Fitting an antibody to the charged helices of Listeria FliJ

The flagellar protein FliJ from Listeria offers an antibody little greasy surface to hold. Its helices are crowded with glutamate, aspartate, lysine and arginine, so a side chain that reaches an opposite charge often ends up beside a like one. A binder has to match this mosaic well enough to repay the cost of displacing water from it.

Target sequence: MDLIDELNGKILQNRYQLEEMETKERAFLRSEQEVYMLLQDKDNLYYEMQETFSSGSHSPTLQNQQLELQRIQNQLMEEMDTEKYRIRKERIQLEKQEDDLLLERKLAWEKVENK

Starting antibody Fv: VH: QVQLVQSGAEVKKPGSSVKVSCKASGGTFSHYQISWVRQAPGQGLEYLGEVSLRSGRTNYNKKFKGRVTITADKSTSTAYMELSSLRSEDTAVYYCARGSYDDNDNDITLAYWGQGTMVTVSS VL: DVVMTQSPLSLPVTLGQPASISCRSSQSLVTSNGNTYLNWFQQRPGQSPRRLIYKVSNRDSGVPDRFSGSGSGTDFTLKISRVEAEDVGVYYCMQSKQEPPTFGQGTKLEIK

Predicted complex (target, then binder):
């Protein structure tokens, strides 16, 4: 049947798209973990610098740099949280599309059997 | 229609773990994500994380990093939430919920809720 | 995290009168695809929460048409045109734009 063959092709294409989105989601999660590790390293560095220069004239400058980096960090974290949710919503859309196609194929097969 | 049935109430000691189950049934167009939300007595709602019943993929609220584990059993349509290193402030009703399969709604929302599982942490 | 702030926290209302609950987010809930991810939930005494409205203004199936949602950007409103006794409970807004989803503190609706 041309309809069932067409639906099988659409289902296969949808599954390829799902694999791509799952790979993208895994890559994003790995990148997020790397960012968290870098931010931890940044915090450790500033702690060590504050201990080394605590009595020096540069302490207010280090404090200002830390405040600016914290602002940038907060913005990055907010953007990452938004992108993470967007990626997940796209995957869910492709999962819904697969379910719709599978149901349509089931109904098409039932019409063939009733003949 | 869509139904989420949770495991029964638990009483736990501090430092232990609890595992709550949520079985999904009904409906022709099931949403495959199961989310977990808790509510301390007299308090508001707090999202813990979610799992896909389809793929097993999870997502966690970073506030609970390292303490919550969410899993799925696709063959039984059941999600599990385990919270470790329990403290008295973890005393709450734990809900599972899933999204609606509405037309063109691709938002991850909490349309259908289980009955809740009371978890009490006391010495 | 996106902070969701509701007002009032306690709302006594006379039966048959309108009620209005405000929700404000700490950032815009509009995404690049044009959707606005603001949801409303009702929790009747002793019951699980129930979603009433998604994407600002879309009522779920089975939700009476006396419930309506509106707003944009960071400011949102849930309205009940004529409060009935069954509407008693706590109402929550929730954002689903940014991880993690976060809820307002809740608004307790009571009959005077």
């Amino acid at each position: 049947m041309d309809l069932i063959d067409e639906l099988n092709g659409k289902i296969l294409q949808n599954r390829y798209q799902l694999e791509e989105m799952e790979t993208k989601e895994r890559a994003f999660l790995r990148s997020e973990q790397e960012v968290y590790m870098l931010l931890q390293d940044k915090d450790n560095l500033y702690y060590e610098m504050q201990e080394t220069f605590s009595s020096g004239s540069h302490s207010p400058t280090l404090q200002n740099q830390q405040l600016e980096l914290q602002r940038i960090q907060n913005q990055l974290m907010e953007e990452m949280d938004t992108e993470k949710y967007r990626i997940r919503k796209e995957r869910i859309q492709l999962e819904k599309q697969e379910d719709d196609l599978l149901l349509e194929r089931k109904l098409a097969w039932e019409k063939v059997e009733n003949k | 229609q869509v139904q989420l049935v949770q495991s029964g109430a638990e009483v736990k000691k501090p430092g232990s773990s609890v595992k709550v189950s949520c079985k999904a049934s009904g409906g022709t167009f099931s949403h495959y994500q199961i989310s977990w939300v808790r509510q301390a007595p007299g308090q508001g709602l707090e999202y813990l994380g979610e799992v896909s019943l389809r793929s097993g993929r999870t997502n966690y609220n970073k506030k609970f990093k390292g303490r919550v584990t969410i899993t799925a059993d696709k063959s039984t349509s059941t999600a599990y939430m385990e919270l470790s290193s329990l403290r008295s402030e973890d005393t709450a009703v734990y809900y599972c919920a899933r999204g609606s399969y509405d037309d063109n709604d691709n938002d991850i929302t909490l349309a259908y809720w289980g009955q809740g599982t009371m978890v009490t942490v006391s010495s | 995290d996106v902070v969701m702030t509701q007002s009032p926290l306690s709302l006594p209302v006379t039966l048959g009168q309108p009620a209005s609950i405000s929700c404000r987010s700490s950032q815009s809930l509009v995404t690049s695809n044009g959707n606005t991810y603001l949801n409303w939930f009702q929790q009747r005494p002793g019951q699980s929460p129930r979603r009433l409205i998604y994407k600002v203004s879309n009522r779920d199936s089975g939700v009476p048409d006396r419930f309506s949602g509106s707003g944009s950007g960071t400011d949102f409103t849930l309205k009940i045109s004529r409060v009935e006794a069954e509407d008693v409970g706590v109402y929550y807004c929730m954002q689903s734009k940014q991880e993690p989803p976060t809820f307002g503190q809740g608004t307790k609706l009571e009959i005077k």

All structures and binding outcomes here are computed predictions, and none has been measured in an experiment. HC and LC mark the antibody's heavy and light chains, and residues without either label belong to FliJ. Numbering runs sequentially along each chain.

1. The first mutant combines HC I108E, LC Q98R and LC P101L, and predicted affinity decreases from that of the start. Originally, HC I108 in CDR-H3 rests against Y85, R88, K89 and I92. In CDR-L3, LC Q98 hydrogen bonds to E78 and T82, while LC P101 touches Y85. The mutant cannot be placed reliably on the target. Putting a charge where an isoleucine packs is plausibly costly, but any of the substitutions could contribute.

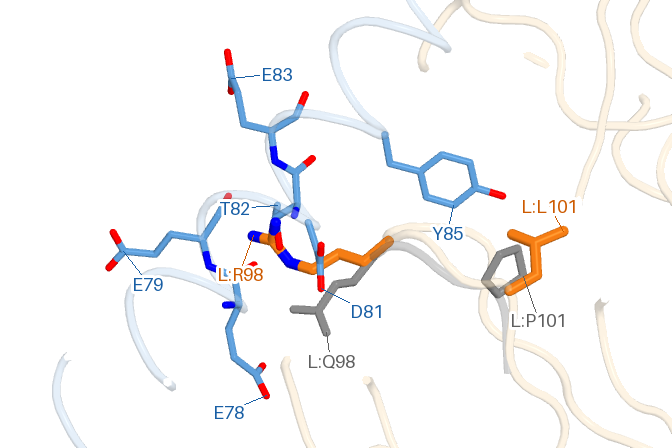
LC Q98R and LC P101L are overlaid on the earlier pose near E78, T82 and Y85, with old side chains gray, new ones orange and target residues blue. In every panel, a dashed line is a polar contact in that particular model; only those that persist from model to model count as bonds in the text.

2. With HC S52A, HC R54T and HC I108Q, the antibody is expected to be a weaker binder. In the starting CDR-H2, HC S52 only grazes E95, whereas HC R54 lies against it and forms salt bridges with E98 and D99. The new binding geometry is uncertain. Threonine cannot supply the arginine's charge, and glutamine makes HC position 108 more polar, so either may matter.

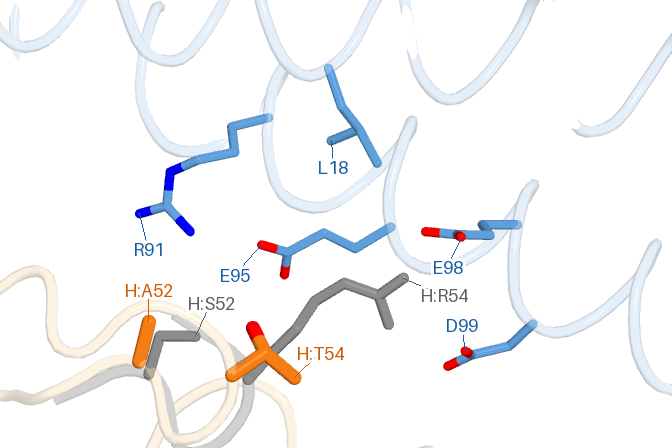
HC R54T and HC S52A are overlaid on the earlier pose beside E95, E98 and D99.

3. HC N106W, in CDR-H3, decreases predicted affinity. The asparagine sits against Q93, and the tryptophan version has no dependable pose. The much larger ring may be hard to accommodate between loop and helix.

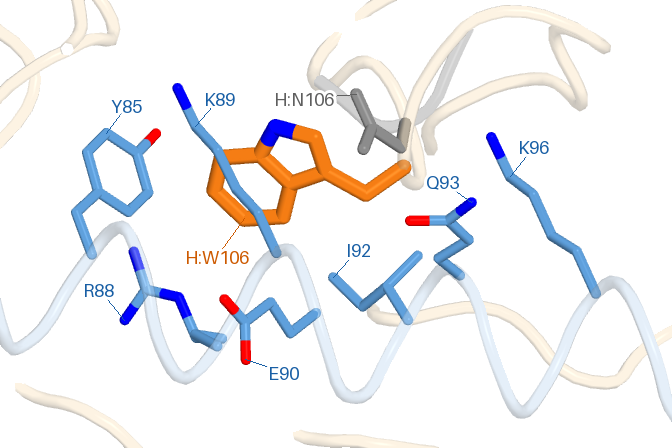
HC N106W is superimposed on the earlier pose near K89, I92 and Q93.

4. Next come HC F29V, HC I108L and LC K97D, and predicted affinity falls. HC F29 in CDR-H1 has no steady target contact, and LC K97 in CDR-L3 only brushes T82, Y85 and K89. Leucine keeps HC position 108 hydrophobic but changes its branching. With the mutant's placement unresolved, the contacts do not identify a cause.

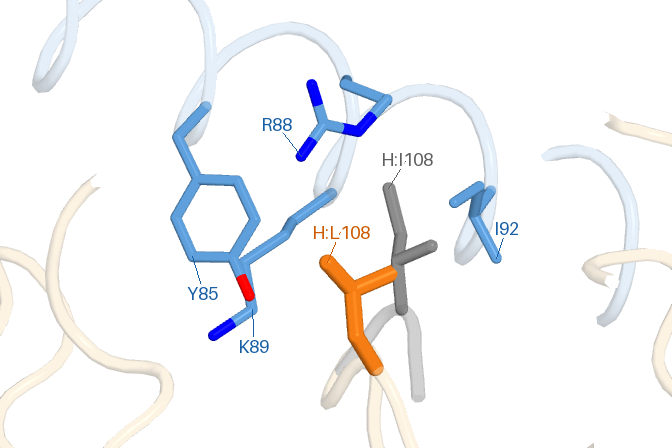
HC I108L is shown with Y85, R88, K89 and I92.

5. Combining HC R54S, HC Y101N and HC I108L leaves predicted affinity about the same. The antibody adopts a different pose, in which HC S54 lacks the arginine's salt bridges. In CDR-H3, the hydrogen bond from HC Y101 to D100 gives way to one from HC N101 to the backbone of D81. HC L108 still meets Y85, R88, K89 and I92, suggesting that leucine can cover this patch. The substitutions are not kept.

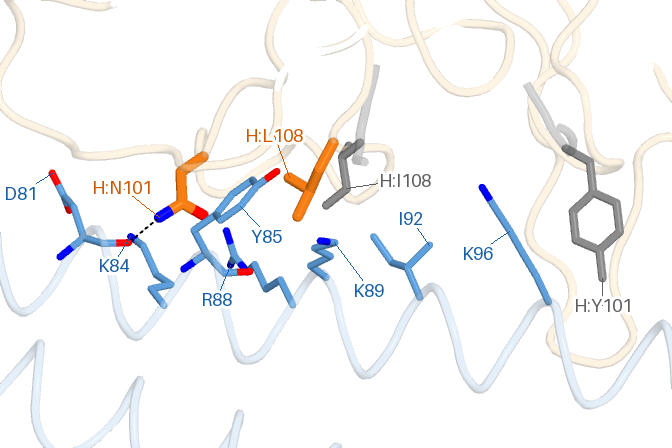
HC I108L and HC Y101N appear with D81, K84, Y85, R88, K89 and I92.

6. The CDR-L3 mutant LC S96F is expected to bind more weakly. The serine nestles against Y85 and makes a backbone hydrogen bond with K89. No trustworthy pose emerges with phenylalanine, which may crowd a spot suited to a small residue.

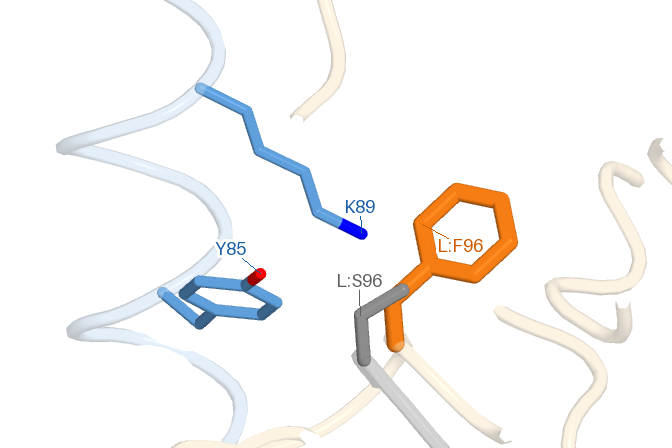
LC S96F is shown beside Y85 and K89.

7. With HC F29N, predicted affinity increases. Neither side chain contacts FliJ steadily, but nearby HC Y32 now touches E95 and HC Q33 hydrogen bonds to it, while HC Y101 lets go of D100. The effect is presumably indirect, perhaps through the way CDR-H1 sits. This mutant replaces the start as the best design so far.

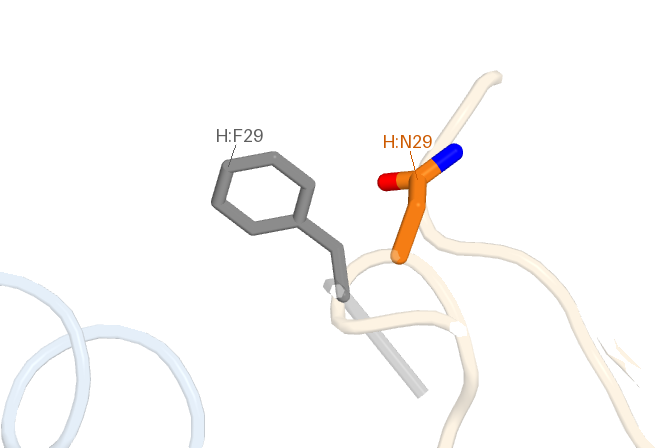
HC F29N is shown with the old binder overlaid on the new pose and no target residue close enough to draw.

8. Adding HC Q33D in CDR-H1 lowers predicted affinity. Glutamine touches I92 and hydrogen bonds to E95. Aspartate instead forms salt bridges with R88 and R91, but brings its negative charge close to E95. Elsewhere, HC N59 loses its packing against R88, and LC S96 against Y85. In this setting, the new charge pairs apparently fail to cover the costs.

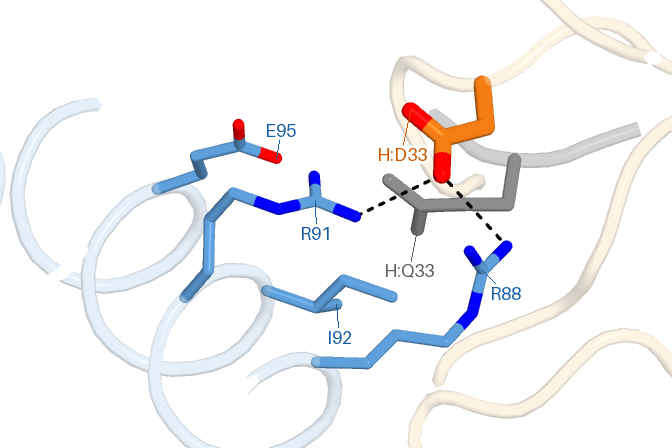
HC Q33D is shown among R88, R91, I92 and E95.

9. HC D107E lengthens a CDR-H3 side chain by one carbon, and predicted affinity decreases sharply. The aspartate forms a salt bridge with K89, while the glutamate mutant has no reliable placement. Because the charge is unchanged, reach or loop shape is the likelier explanation in this background.

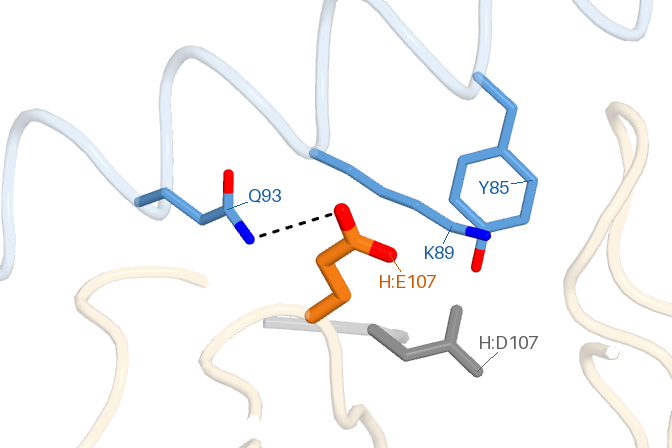
HC D107E appears with Y85, K89 and Q93.

10. HC R57I, in CDR-H2, is expected to give a much weaker binder. The arginine pairs with E25, although it also lies near the positive R26 and R91. Isoleucine removes attraction and repulsion alike, and the pose becomes uncertain. This particular design may depend on the E25 bridge.

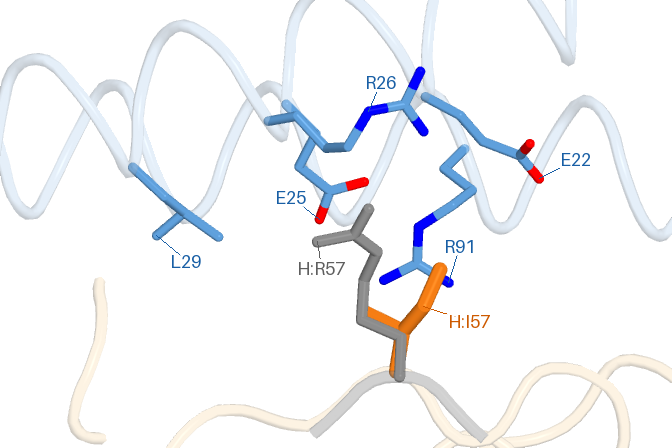
HC R57I is overlaid on the earlier pose near E22, E25, R26 and R91.

11. Together, HC Y32P, HC N106P and LC E99D decrease predicted affinity. Beforehand, HC Y32 contacts E95 and D99, HC N106 touches I92 and Q93, and LC E99 in CDR-L3 pairs with R88. The new contacts cannot be assigned with confidence. Prolines may distort the heavy-chain loops, and aspartate has a shorter reach than glutamate, but these effects are not separated.

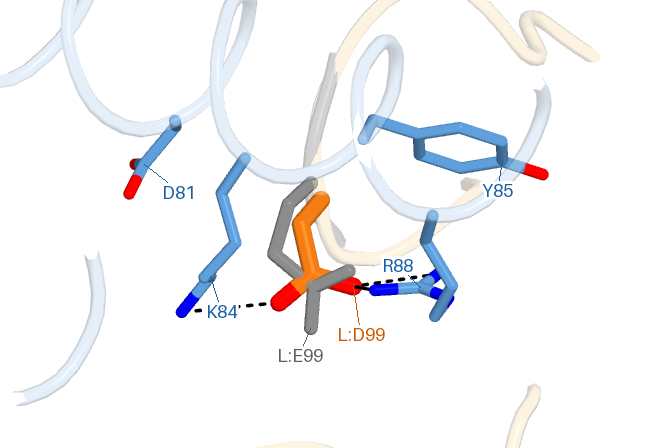
LC E99D is shown with D81, K84, Y85 and R88.

12. The mutant carrying HC H31S, HC R57I and HC D107E is expected to be a stronger binder. HC S31 in CDR-H1 gives up the histidine's contact with I92. HC E107 now touches that residue and bridges to R88 as well as K89. HC I57 lies against E22, E25 and R26 without the arginine's repulsion, and HC S55 gains a backbone hydrogen bond to R26, though the light chain loses some contacts.

Both HC R57I and HC D107E are strongly unfavorable alone, so context matters. Perhaps the smaller serine frees room around I92, but HC H31S is never tested by itself. All three join HC F29N in the best design so far.

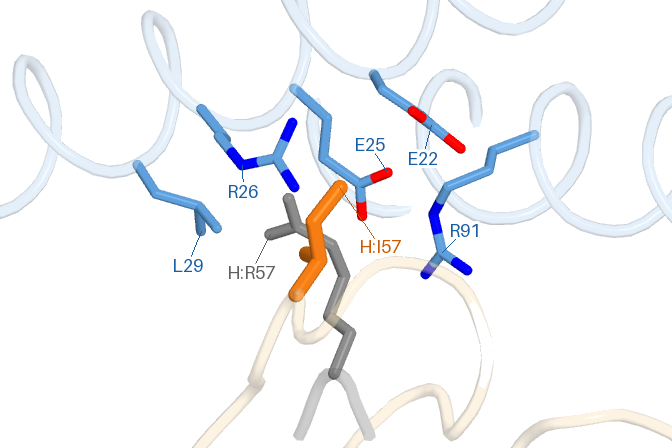
HC R57I is shown with E22, E25, R26, L29 and R91.

13. HC Q33D is made in this new background, and predicted affinity increases. Aspartate trades the glutamine's hydrogen bonds to R91 and E95 for salt bridges with R88 and R91. It still sits near the like charge of E95, but unlike in mutant 8, it stays against I92 and also packs against R88. HC N59 gains contact with K84, and LC Q27 a hydrogen bond to E78. The closer fit may be what lets the charge pairs pay off, and the substitution is carried forward.

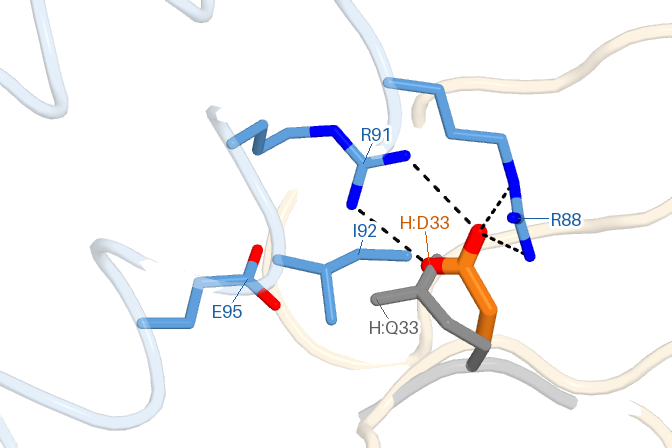
HC Q33D appears beside R88, R91, I92 and E95.

14. Predicted affinity decreases with HC E50L in CDR-H2. Leucine still rests against R88 but cannot make the glutamate's salt bridge, and HC D33 slips off I92. This suggests that packing alone does not replace the negative charge here.

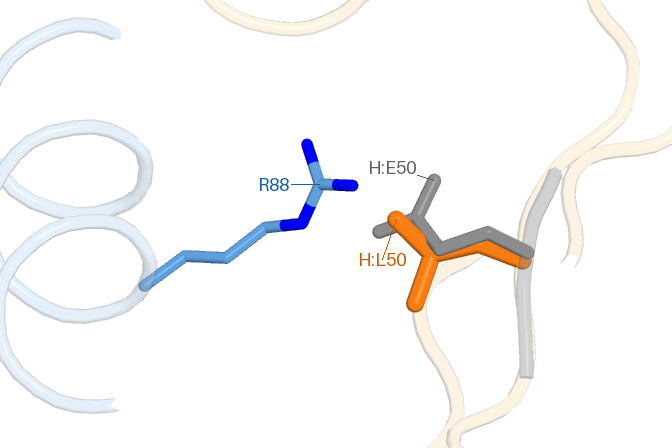
HC E50L is shown next to R88.

15. HC S52L, HC Y101R and LC Y37E are expected to make a far weaker binder. Before the change, HC S52 skims R91 and E95, HC Y101 lies against I92 and K96, and LC Y37 in CDR-L1 has no lasting contact. The mutant settles into no convincing pose. Arginine could repel K96 and leucine could crowd the serine's niche, but neither idea is tested alone.

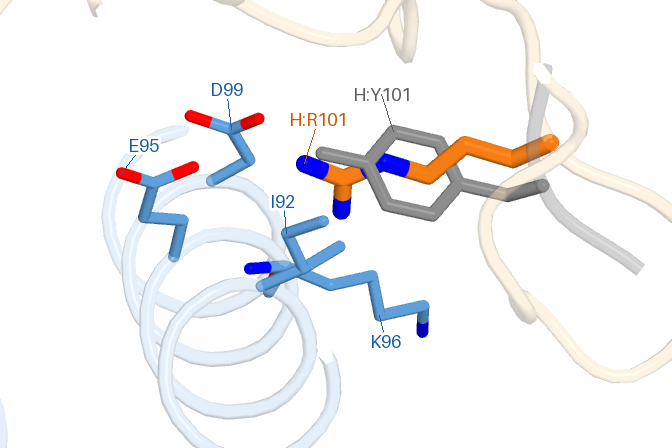
HC Y101R is shown with I92, E95, K96 and D99.

16. With HC D33Y, HC N106P and HC E107Q, predicted affinity drops steeply. The acids that paired with R88, K89 and R91 are gone, and the antibody docks differently. HC Y33 meets L102, HC P106 touches N8, I11 and L12, and HC Q107 hydrogen bonds to N8. Losing those charges plausibly unseats it, although the proline may contribute.

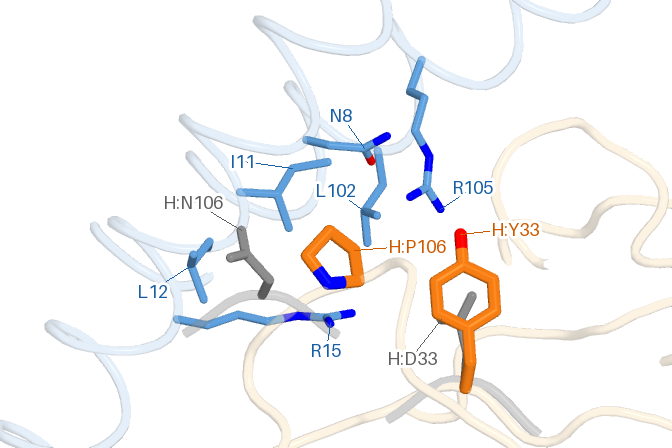
HC D33Y and HC N106P are shown near N8, I11, L12 and L102, with the old binder overlaid on the new pose.

The best design overall is mutant 13, which carries HC F29N, HC H31S, HC Q33D, HC R57I and HC D107E. It is expected to be a much stronger binder than the start, and its interface is modelled with confidence.

Final sequence: VH: QVQLVQSGAEVKKPGSSVKVSCKASGGTNSSYDISWVRQAPGQGLEYLGEVSLRSGITNYNKKFKGRVTITADKSTSTAYMELSSLRSEDTAVYYCARGSYDDNDNEITLAYWGQGTMVTVSS VL: DVVMTQSPLSLPVTLGQPASISCRSSQSLVTSNGNTYLNWFQQRPGQSPRRLIYKVSNRDSGVPDRFSGSGSGTDFTLKISRVEAEDVGVYYCMQSKQEPPTFGQGTKLEIK

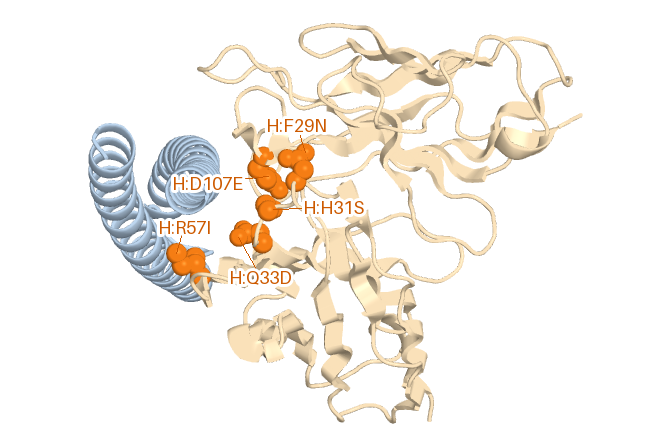
The final complex shows FliJ in pale blue and the antibody in pale orange, with side chains that differ from the start as orange spheres.

For this target, the predictions favor acidic side chains at HC positions 33, 50 and 107, facing the basic cluster of R88, K89 and R91. Around that center, the preferred design places positive HC R54 against E98, aromatic HC Y32 against E95 and D99, and aromatic HC Y101 against I92 and K96. Hydrophobic HC I57 covers E22, E25 and R26, while LC Q27 and LC Q98 offer hydrogen bonds to E78. Away from direct contact, asparagine is preferred to phenylalanine at HC position 29.

The predictions disfavor removing the central acids or placing bulky aromatics at HC position 106 and LC position 96. Polar residues at HC position 108 and new prolines in the heavy-chain loops also look unfavorable, though they appear only in combinations. Finally, HC D33, HC I57 and HC E107 are favored only in designs that also carry their accompanying substitutions, so each side chain is best judged together with its neighbors.